Point mutations in a minibinder against a BPSL0067 family protein

The surface covered by the binder consisted mostly of loops, including stretches near both ends of the target chain, together with a few strand residues. The target was a BPSL0067 family protein from Azospirillum sp. Sh1, or possibly one domain of it, and the binder was a 63-residue miniprotein that faced it with two helices. All structures and outcomes described here were computed, and none was measured in an assay.

Target sequence: MYIASDPESYVKAGKAVGSGQCVALVQKATGAPPTSQWIKGPDVWGNATIPVGTAIATFINGKYPSMSSGNHAAIYMGQDKDGIHVIDQWLGHKPSKRTISIKSKSSNIVNHPENYSVVLSDKMHGPKK

Starting binder: DALEELYLFLEEFFSRMFEIAYRLERRGIGPRLARRLMQIFFQFMQFFVEQRRRYRELRRRNQ

Folding the sequences together gives this model.
Amino acid sequence: MYIASDPESYVKAGKAVGSGQCVALVQKATGAPPTSQWIKGPDVWGNATIPVGTAIATFINGKYPSMSSGNHAAIYMGQDKDGIHVIDQWLGHKPSKRTISIKSKSSNIVNHPENYSVVLSDKMHGPKK
Amino acid sequence: DALEELYLFLEEFFSRMFEIAYRLERRGIGPRLARRLMQIFFQFMQFFVEQRRRYRELRRRNQ
Repeated sequence: MYIASDPESYVKAGKAVGSGQCVALVQKATGAPPTSQWIKGPDVWGNATIPVGTAIATFINGKYPSMSSGNHAAIYMGQDKDGIHVIDQWLGHKPSKRTISIKSKSSNIVNHPENYSVVLSDKMHGPKK
Repeated sequence: DALEELYLFLEEFFSRMFEIAYRLERRGIGPRLARRLMQIFFQFMQFFVEQRRRYRELRRRNQ
């Protein structure tokens, strides 16, 4: 399991991490391996014991797809009645705090808290930052 | 810094223990016990992650 020790430092830095894609922030901050090695862990929604800083993502058939859309990765910051709180980035959007709302009406799975799971793998952790 | 390294070791240890319990639960091997162990290991990980973060903040403030 991959946990960032200082996830808020990336928000404070105010600049895109690596390629600027969502997985680049998660890999840098948590030491998560390449996405081809990711496997679906436990569901995030309804599990308040997940440590703050944990790498989370959407999965399709237990894997993280190499698609340009319909998948997302973020740093878990907690959850409450409003949804999952994260730190994430994507192309054109610097690292920031965001809530993935339980009230979302989007057709995109990445906008629904119930579609997020803990990132696992059999690989050794990379360096934490 | 020995204390920060100890916290990091404990985070890694309980992360490994959680992953073992999760695999047992998925395989249906003692699934009630496995789920209880997963909750316990999450609580330990959360505790040591928070202790390491607080320790780093105290060091930064005192510099």

In the starting model, helix 1 of the binder lay against target M1, G41, P42, L120, H125 and K128. Helix 2 also met target M1, along with I3, S5, D6 and the T49–P51 loop.

(1) The binder bearing S15M was predicted to bind less well than the starting design. In helix 1, S15 had formed a hydrogen bond with the backbone of target M1. Methionine gave up that hydroxyl for a long, flexible side chain, and the variant could not be placed reliably on the target. The mutation was dropped.

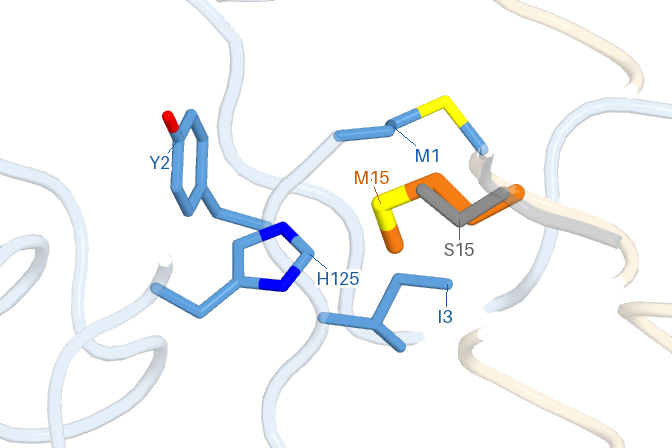
S15M laid onto the earlier pose, with the old side chain in gray, the new one in orange and target M1, Y2, I3 and H125 in blue. Only one of the repeated predictions is pictured each time, with dashes for its possible hydrogen bonds; the text follows the consensus of the predictions, so the two can differ.

(2) With S15I, the result was a far tighter predicted binder than the starting design. Isoleucine also gave up the hydrogen bond, but it nestled against target M1, I3 and H125. Elsewhere, binder Q39 gained hydrogen bonds to target N47 and T49, binder M45 reached target P51, and binder E19 lost contact with target L120. Since methionine had not helped, the compact, branched shape of isoleucine probably mattered as well as its hydrophobicity. S15I was carried forward.

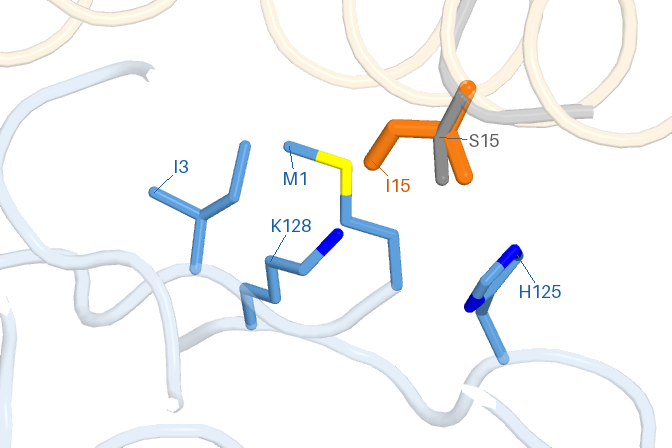
S15I beside target M1, I3, H125 and K128.

(3) Y22H sharply weakened predicted affinity relative to the best design so far. The helix 1 tyrosine had rested on target G41, P42 and L120 while hydrogen bonding to the backbone of K40. With histidine, no dependable binding arrangement emerged, perhaps because the smaller, more polar ring covered this nonpolar patch poorly.

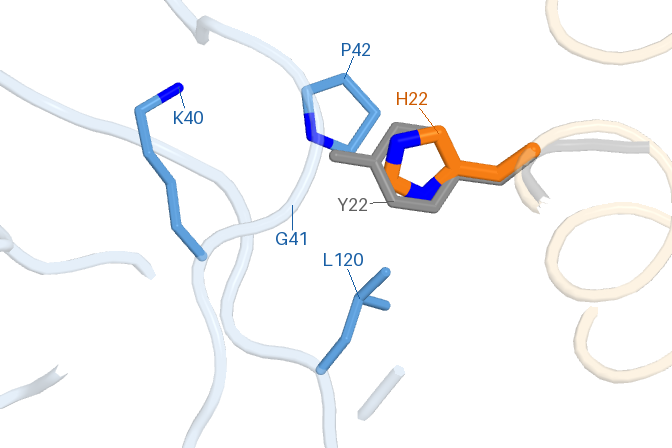
Y22H laid onto the earlier pose, with target K40, G41, P42 and L120.

(4) The E5R variant was expected to show much weaker binding than the best design so far. Neither glutamate nor arginine at this helix 1 position made a persistent contact with the target, so the contacts did not explain the result.

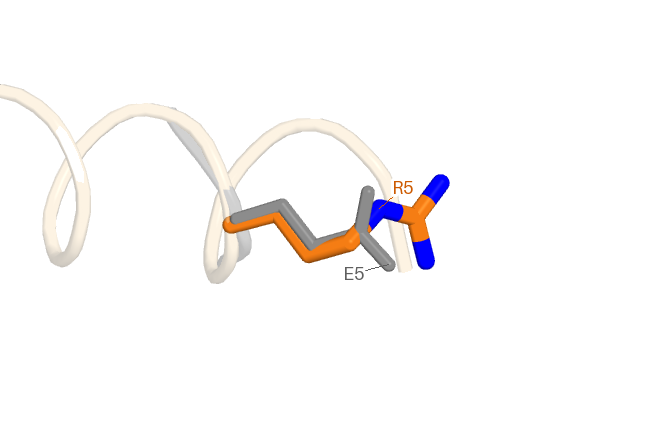
E5R, with no target residue close enough to be drawn.

(5) E19D amounted to a large setback in predicted binding. From helix 1, E19 had hydrogen bonded to the backbone of target M1 and to target H125. Aspartate keeps the charge but is one methylene shorter, which may have put these partners out of reach. The variant's position on the target was uncertain.

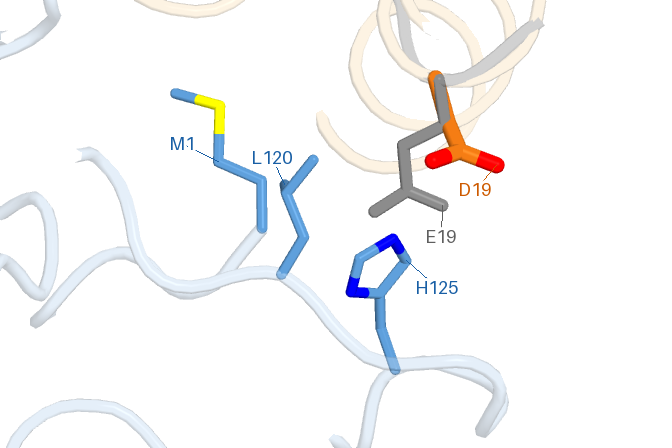
E19D laid onto the earlier pose, with target M1, L120 and H125.

(6) The binder bearing M45F was predicted to hold the target far less well than the best design so far. In helix 2, M45 had lain against target M1, I3 and P51. The variant had no well-defined bound arrangement, possibly because a broad, rigid ring could not fit the space that methionine had occupied.

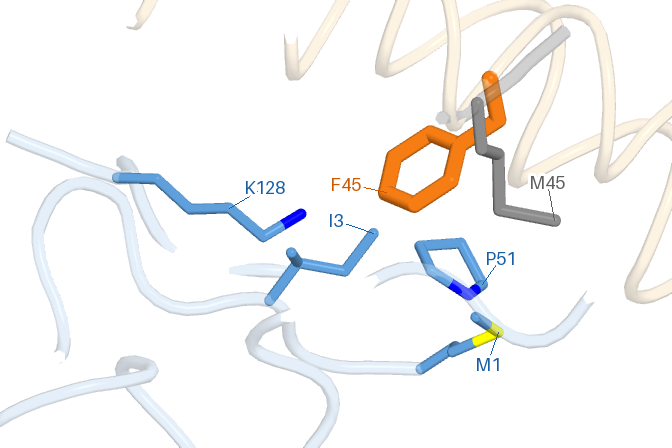
M45F laid onto the earlier pose, with target M1, I3, P51 and K128.

(7) R53Q gave a much looser binder in the prediction. From helix 2, the arginine had formed hydrogen bonds with the backbone of target A4, S5 and V52, linking two separate stretches of the target chain. Glutamine is shorter and neutral and probably could not span them. Its complex was not modelled with confidence.

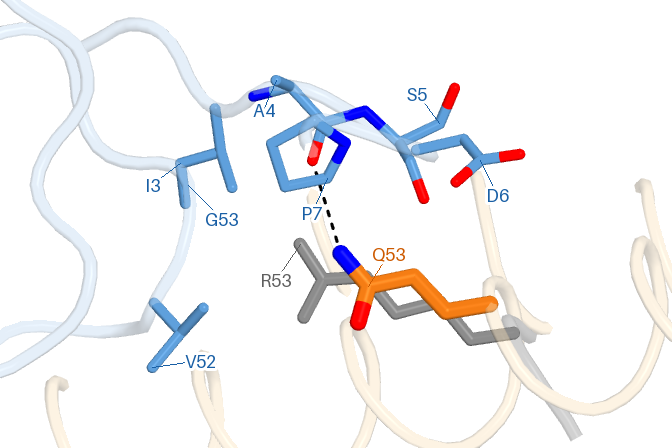
R53Q near target I3, A4, S5, D6, P7, V52 and G53.

(8) R53A greatly reduced predicted affinity. Alanine has no side-chain donor to offer the backbone of target A4, S5 or V52, and again no reliable placement was found. Removing the polar group thus served no better than replacing it with an amide.

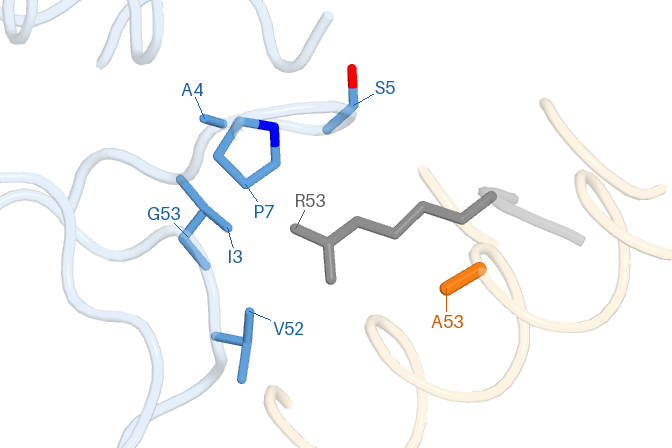
R53A near target I3, A4, S5, P7, V52 and G53.

(9) The Y22F variant was expected to bind more weakly than the best design so far. Phenylalanine kept the contacts with target G41, P42 and L120 but lacked the hydroxyl for bonding to the K40 backbone. A hydrogen bond from binder R52 to target S5 also disappeared. The penalty was smaller than with histidine, suggesting that the six-membered ring and the hydroxyl each contributed.

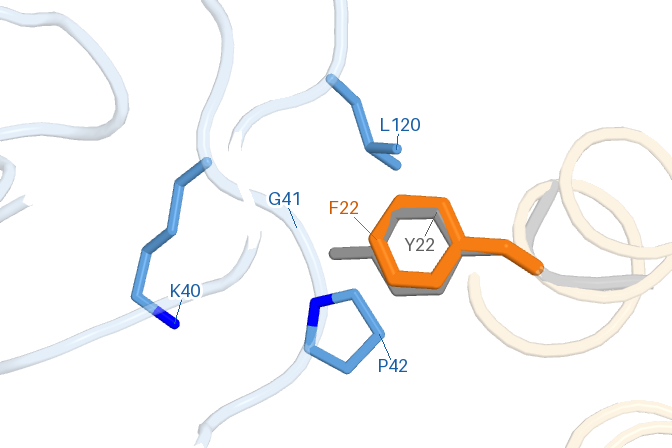
Y22F beside target K40, G41, P42 and L120.

(10) Q46T was a setback for predicted binding. In helix 2, Q46 had leaned on target P51 and hydrogen bonded to the backbone of target V52. Threonine only grazed target T49, I50 and P51, and binder Q39 lost its bond to target N47. The shorter side chain apparently could not reach far enough toward this loop.

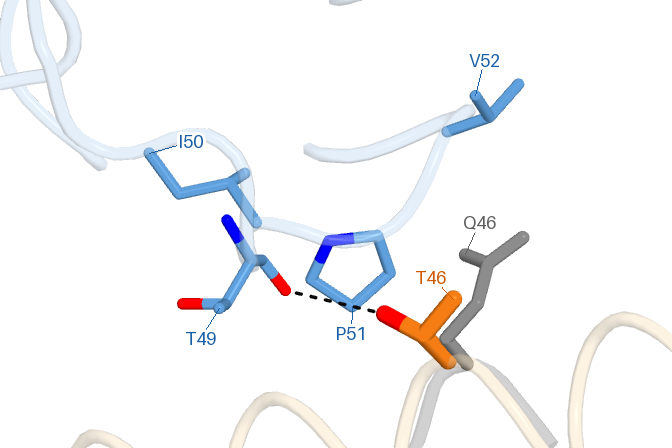
Q46T beside target T49, I50, P51 and V52.

(11) The binder bearing R53N was predicted to bind far worse than the best design so far, and its placement was unresolved. Asparagine carries the same amide as glutamine on an even shorter stem, so it was unlikely to restore the arginine's bonds to the backbone of target A4, S5 and V52.

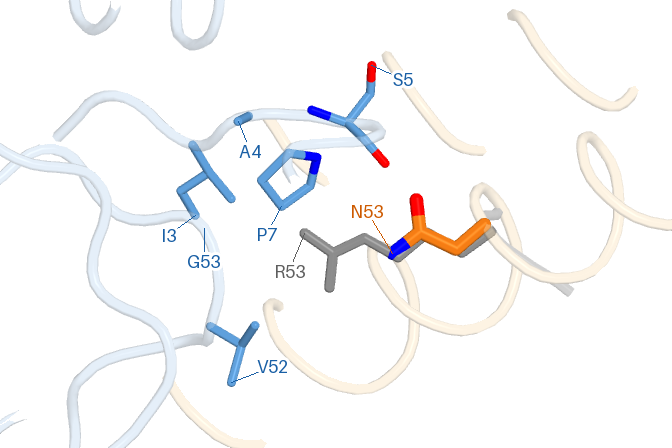
R53N near target I3, A4, S5, P7, V52 and G53.

(12) R53K produced a much looser predicted binder, with no trustworthy model of the complex. Lysine preserves the positive charge and much of the length, so these alone were evidently insufficient. The backbone of target A4, S5 and V52 seemed to require arginine's flat guanidinium group, which can donate hydrogen bonds in several directions at once.

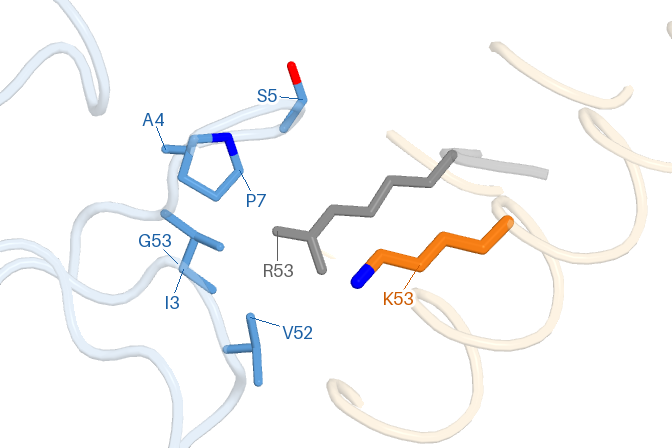
R53K near target I3, A4, S5, P7, V52 and G53.

(13) M45I improved predicted affinity over the best design so far. Of the methionine's partners, target M1, I3 and P51, isoleucine retained only P51, and binder Q39 lost its bonds to target N47 and T49. The contacts therefore did not account for the gain. Together with M45F, the result suggested a preference for a compact aliphatic residue here. M45I was carried forward alongside S15I.

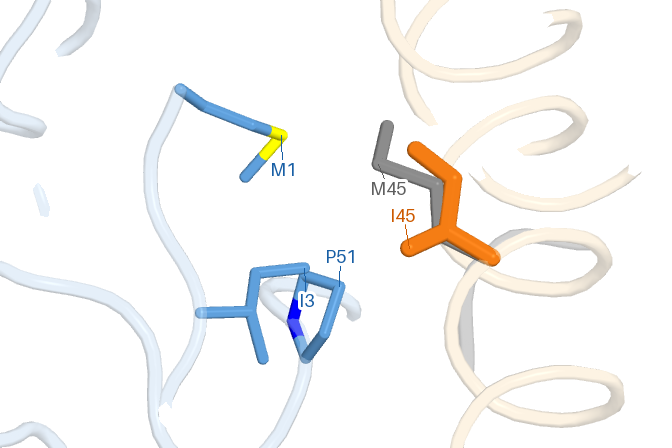
M45I beside target M1, I3 and P51.

(14) The Y22H variant, now on the S15I/M45I background, was expected to bind far more weakly than the best design so far. Histidine touched target L120 but lost G41, P42 and the bond to the K40 backbone, and binder F18 came away from target M1. New contacts of binder E12 with target K128 and binder E19 with target H125 apparently did not compensate.

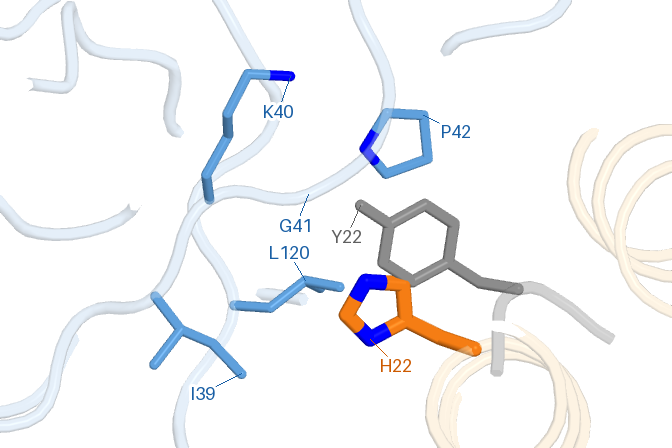
Y22H beside target I39, K40, G41, P42 and L120.

(15) Q43R was a roughly neutral change for predicted binding. Both glutamine and arginine at this helix 2 position only brushed target T49, consistent with a peripheral site that tolerated added length and charge. The mutation was not retained.

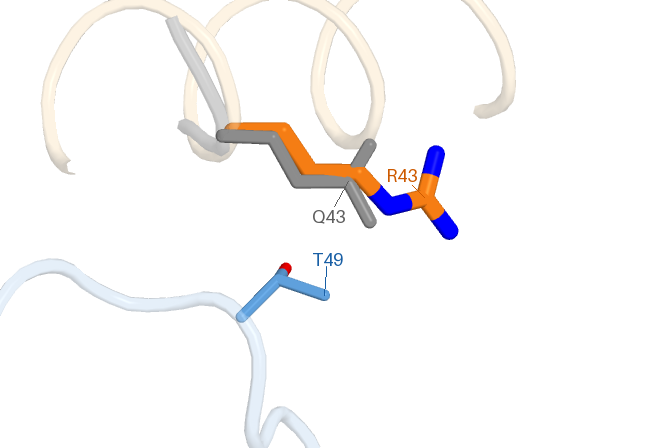
Q43R near target T49.

(16) The binder bearing R52K was predicted to bind about as well as the best design so far. In helix 2, R52 had sat near the like charge of target K128. Lysine instead hydrogen bonded to target S5, and binder Q39 regained its bond to target T49. These changes brought no clear benefit, and arginine was kept.

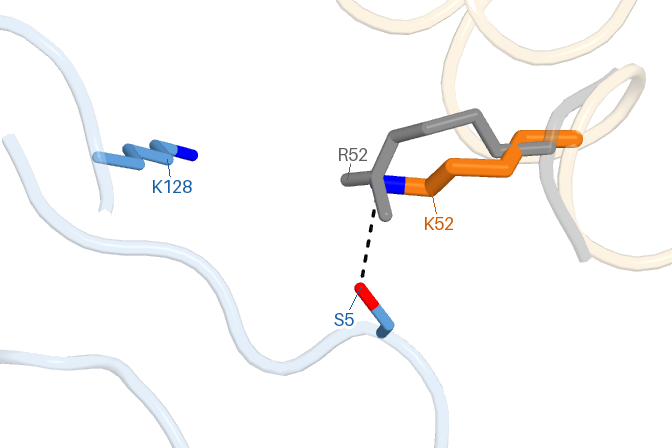
R52K beside target S5 and K128.

(17) R56H yielded a tighter predicted binder than the best design so far. In helix 2, R56 had made only glancing contact with target S5, whereas the histidine ring settled against it. Binder Q39 recovered its bonds to target N47 and T49, and binder R52 gained one to the backbone of target I3. A shorter, less flexible side chain may have seated this helix better. R56H was carried forward.

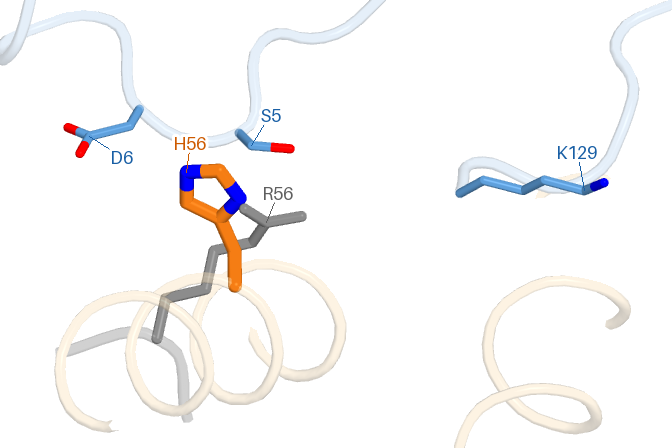
R56H beside target S5, D6 and K129.

(18) Y22Q severely weakened predicted affinity. On the S15I/M45I/R56H background, the tyrosine had hydrogen bonded to the backbone of target K40 and G41 while covering G41, P42 and L120. Glutamine can form hydrogen bonds but offers no aromatic face, which may explain why the variant found no convincing position on the target.

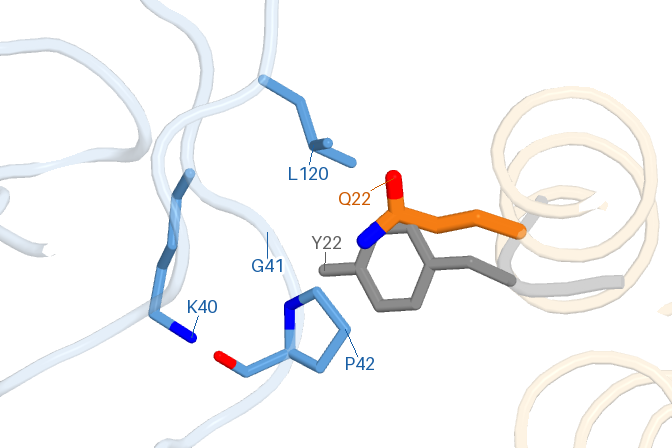
Y22Q near target K40, G41, P42 and L120.

(19) The E19D variant, made on this same background, was expected to bind more weakly than the best design so far. Aspartate lost the glutamate's bond to the backbone of target M1 and merely skimmed M1, L120, M124 and H125. Binder F18 also lost contact with target M1. The penalty was smaller than in variant 5, but again pointed to insufficient reach.

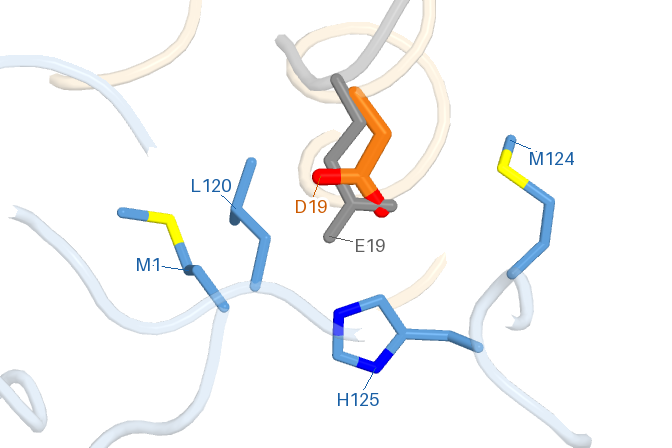
E19D beside target M1, L120, M124 and H125.

The best design overall was S15I/M45I/R56H. It was predicted to bind far better than the starting design, and its interface was modelled with confidence.

Final binder: DALEELYLFLEEFFIRMFEIAYRLERRGIGPRLARRLMQIFFQFIQFFVEQRRRYHELRRRNQ

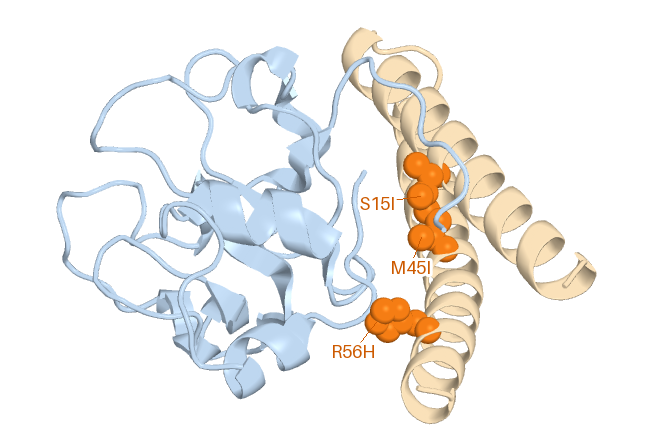
The final complex, with the target in pale blue, the binder in pale orange and the side chains that differ from the start as orange spheres.

Taken together, the predictions favored a nonpolar center around target M1, I3 and P51, flanked by side chains able to reach exposed target backbone. In that center, isoleucine was preferred at binder positions 15 and 45, next to the untested F18, F42 and V49. The backbone bonds called for tyrosine at binder position 22 (to target K40 and G41), arginine at 53 (to A4, S5 and V52), glutamate at 19 (to M1) and glutamine at 46 (to V52). Histidine was favored at binder position 56, against target S5, while positions 43 and 52 tolerated the polar substitutions tried. The predictions argued against methionine at 15, phenylalanine at 45, shorter side chains at 19 and 46, every tested replacement of Y22 or R53, and, for reasons the contacts left unclear, arginine at binder position 5.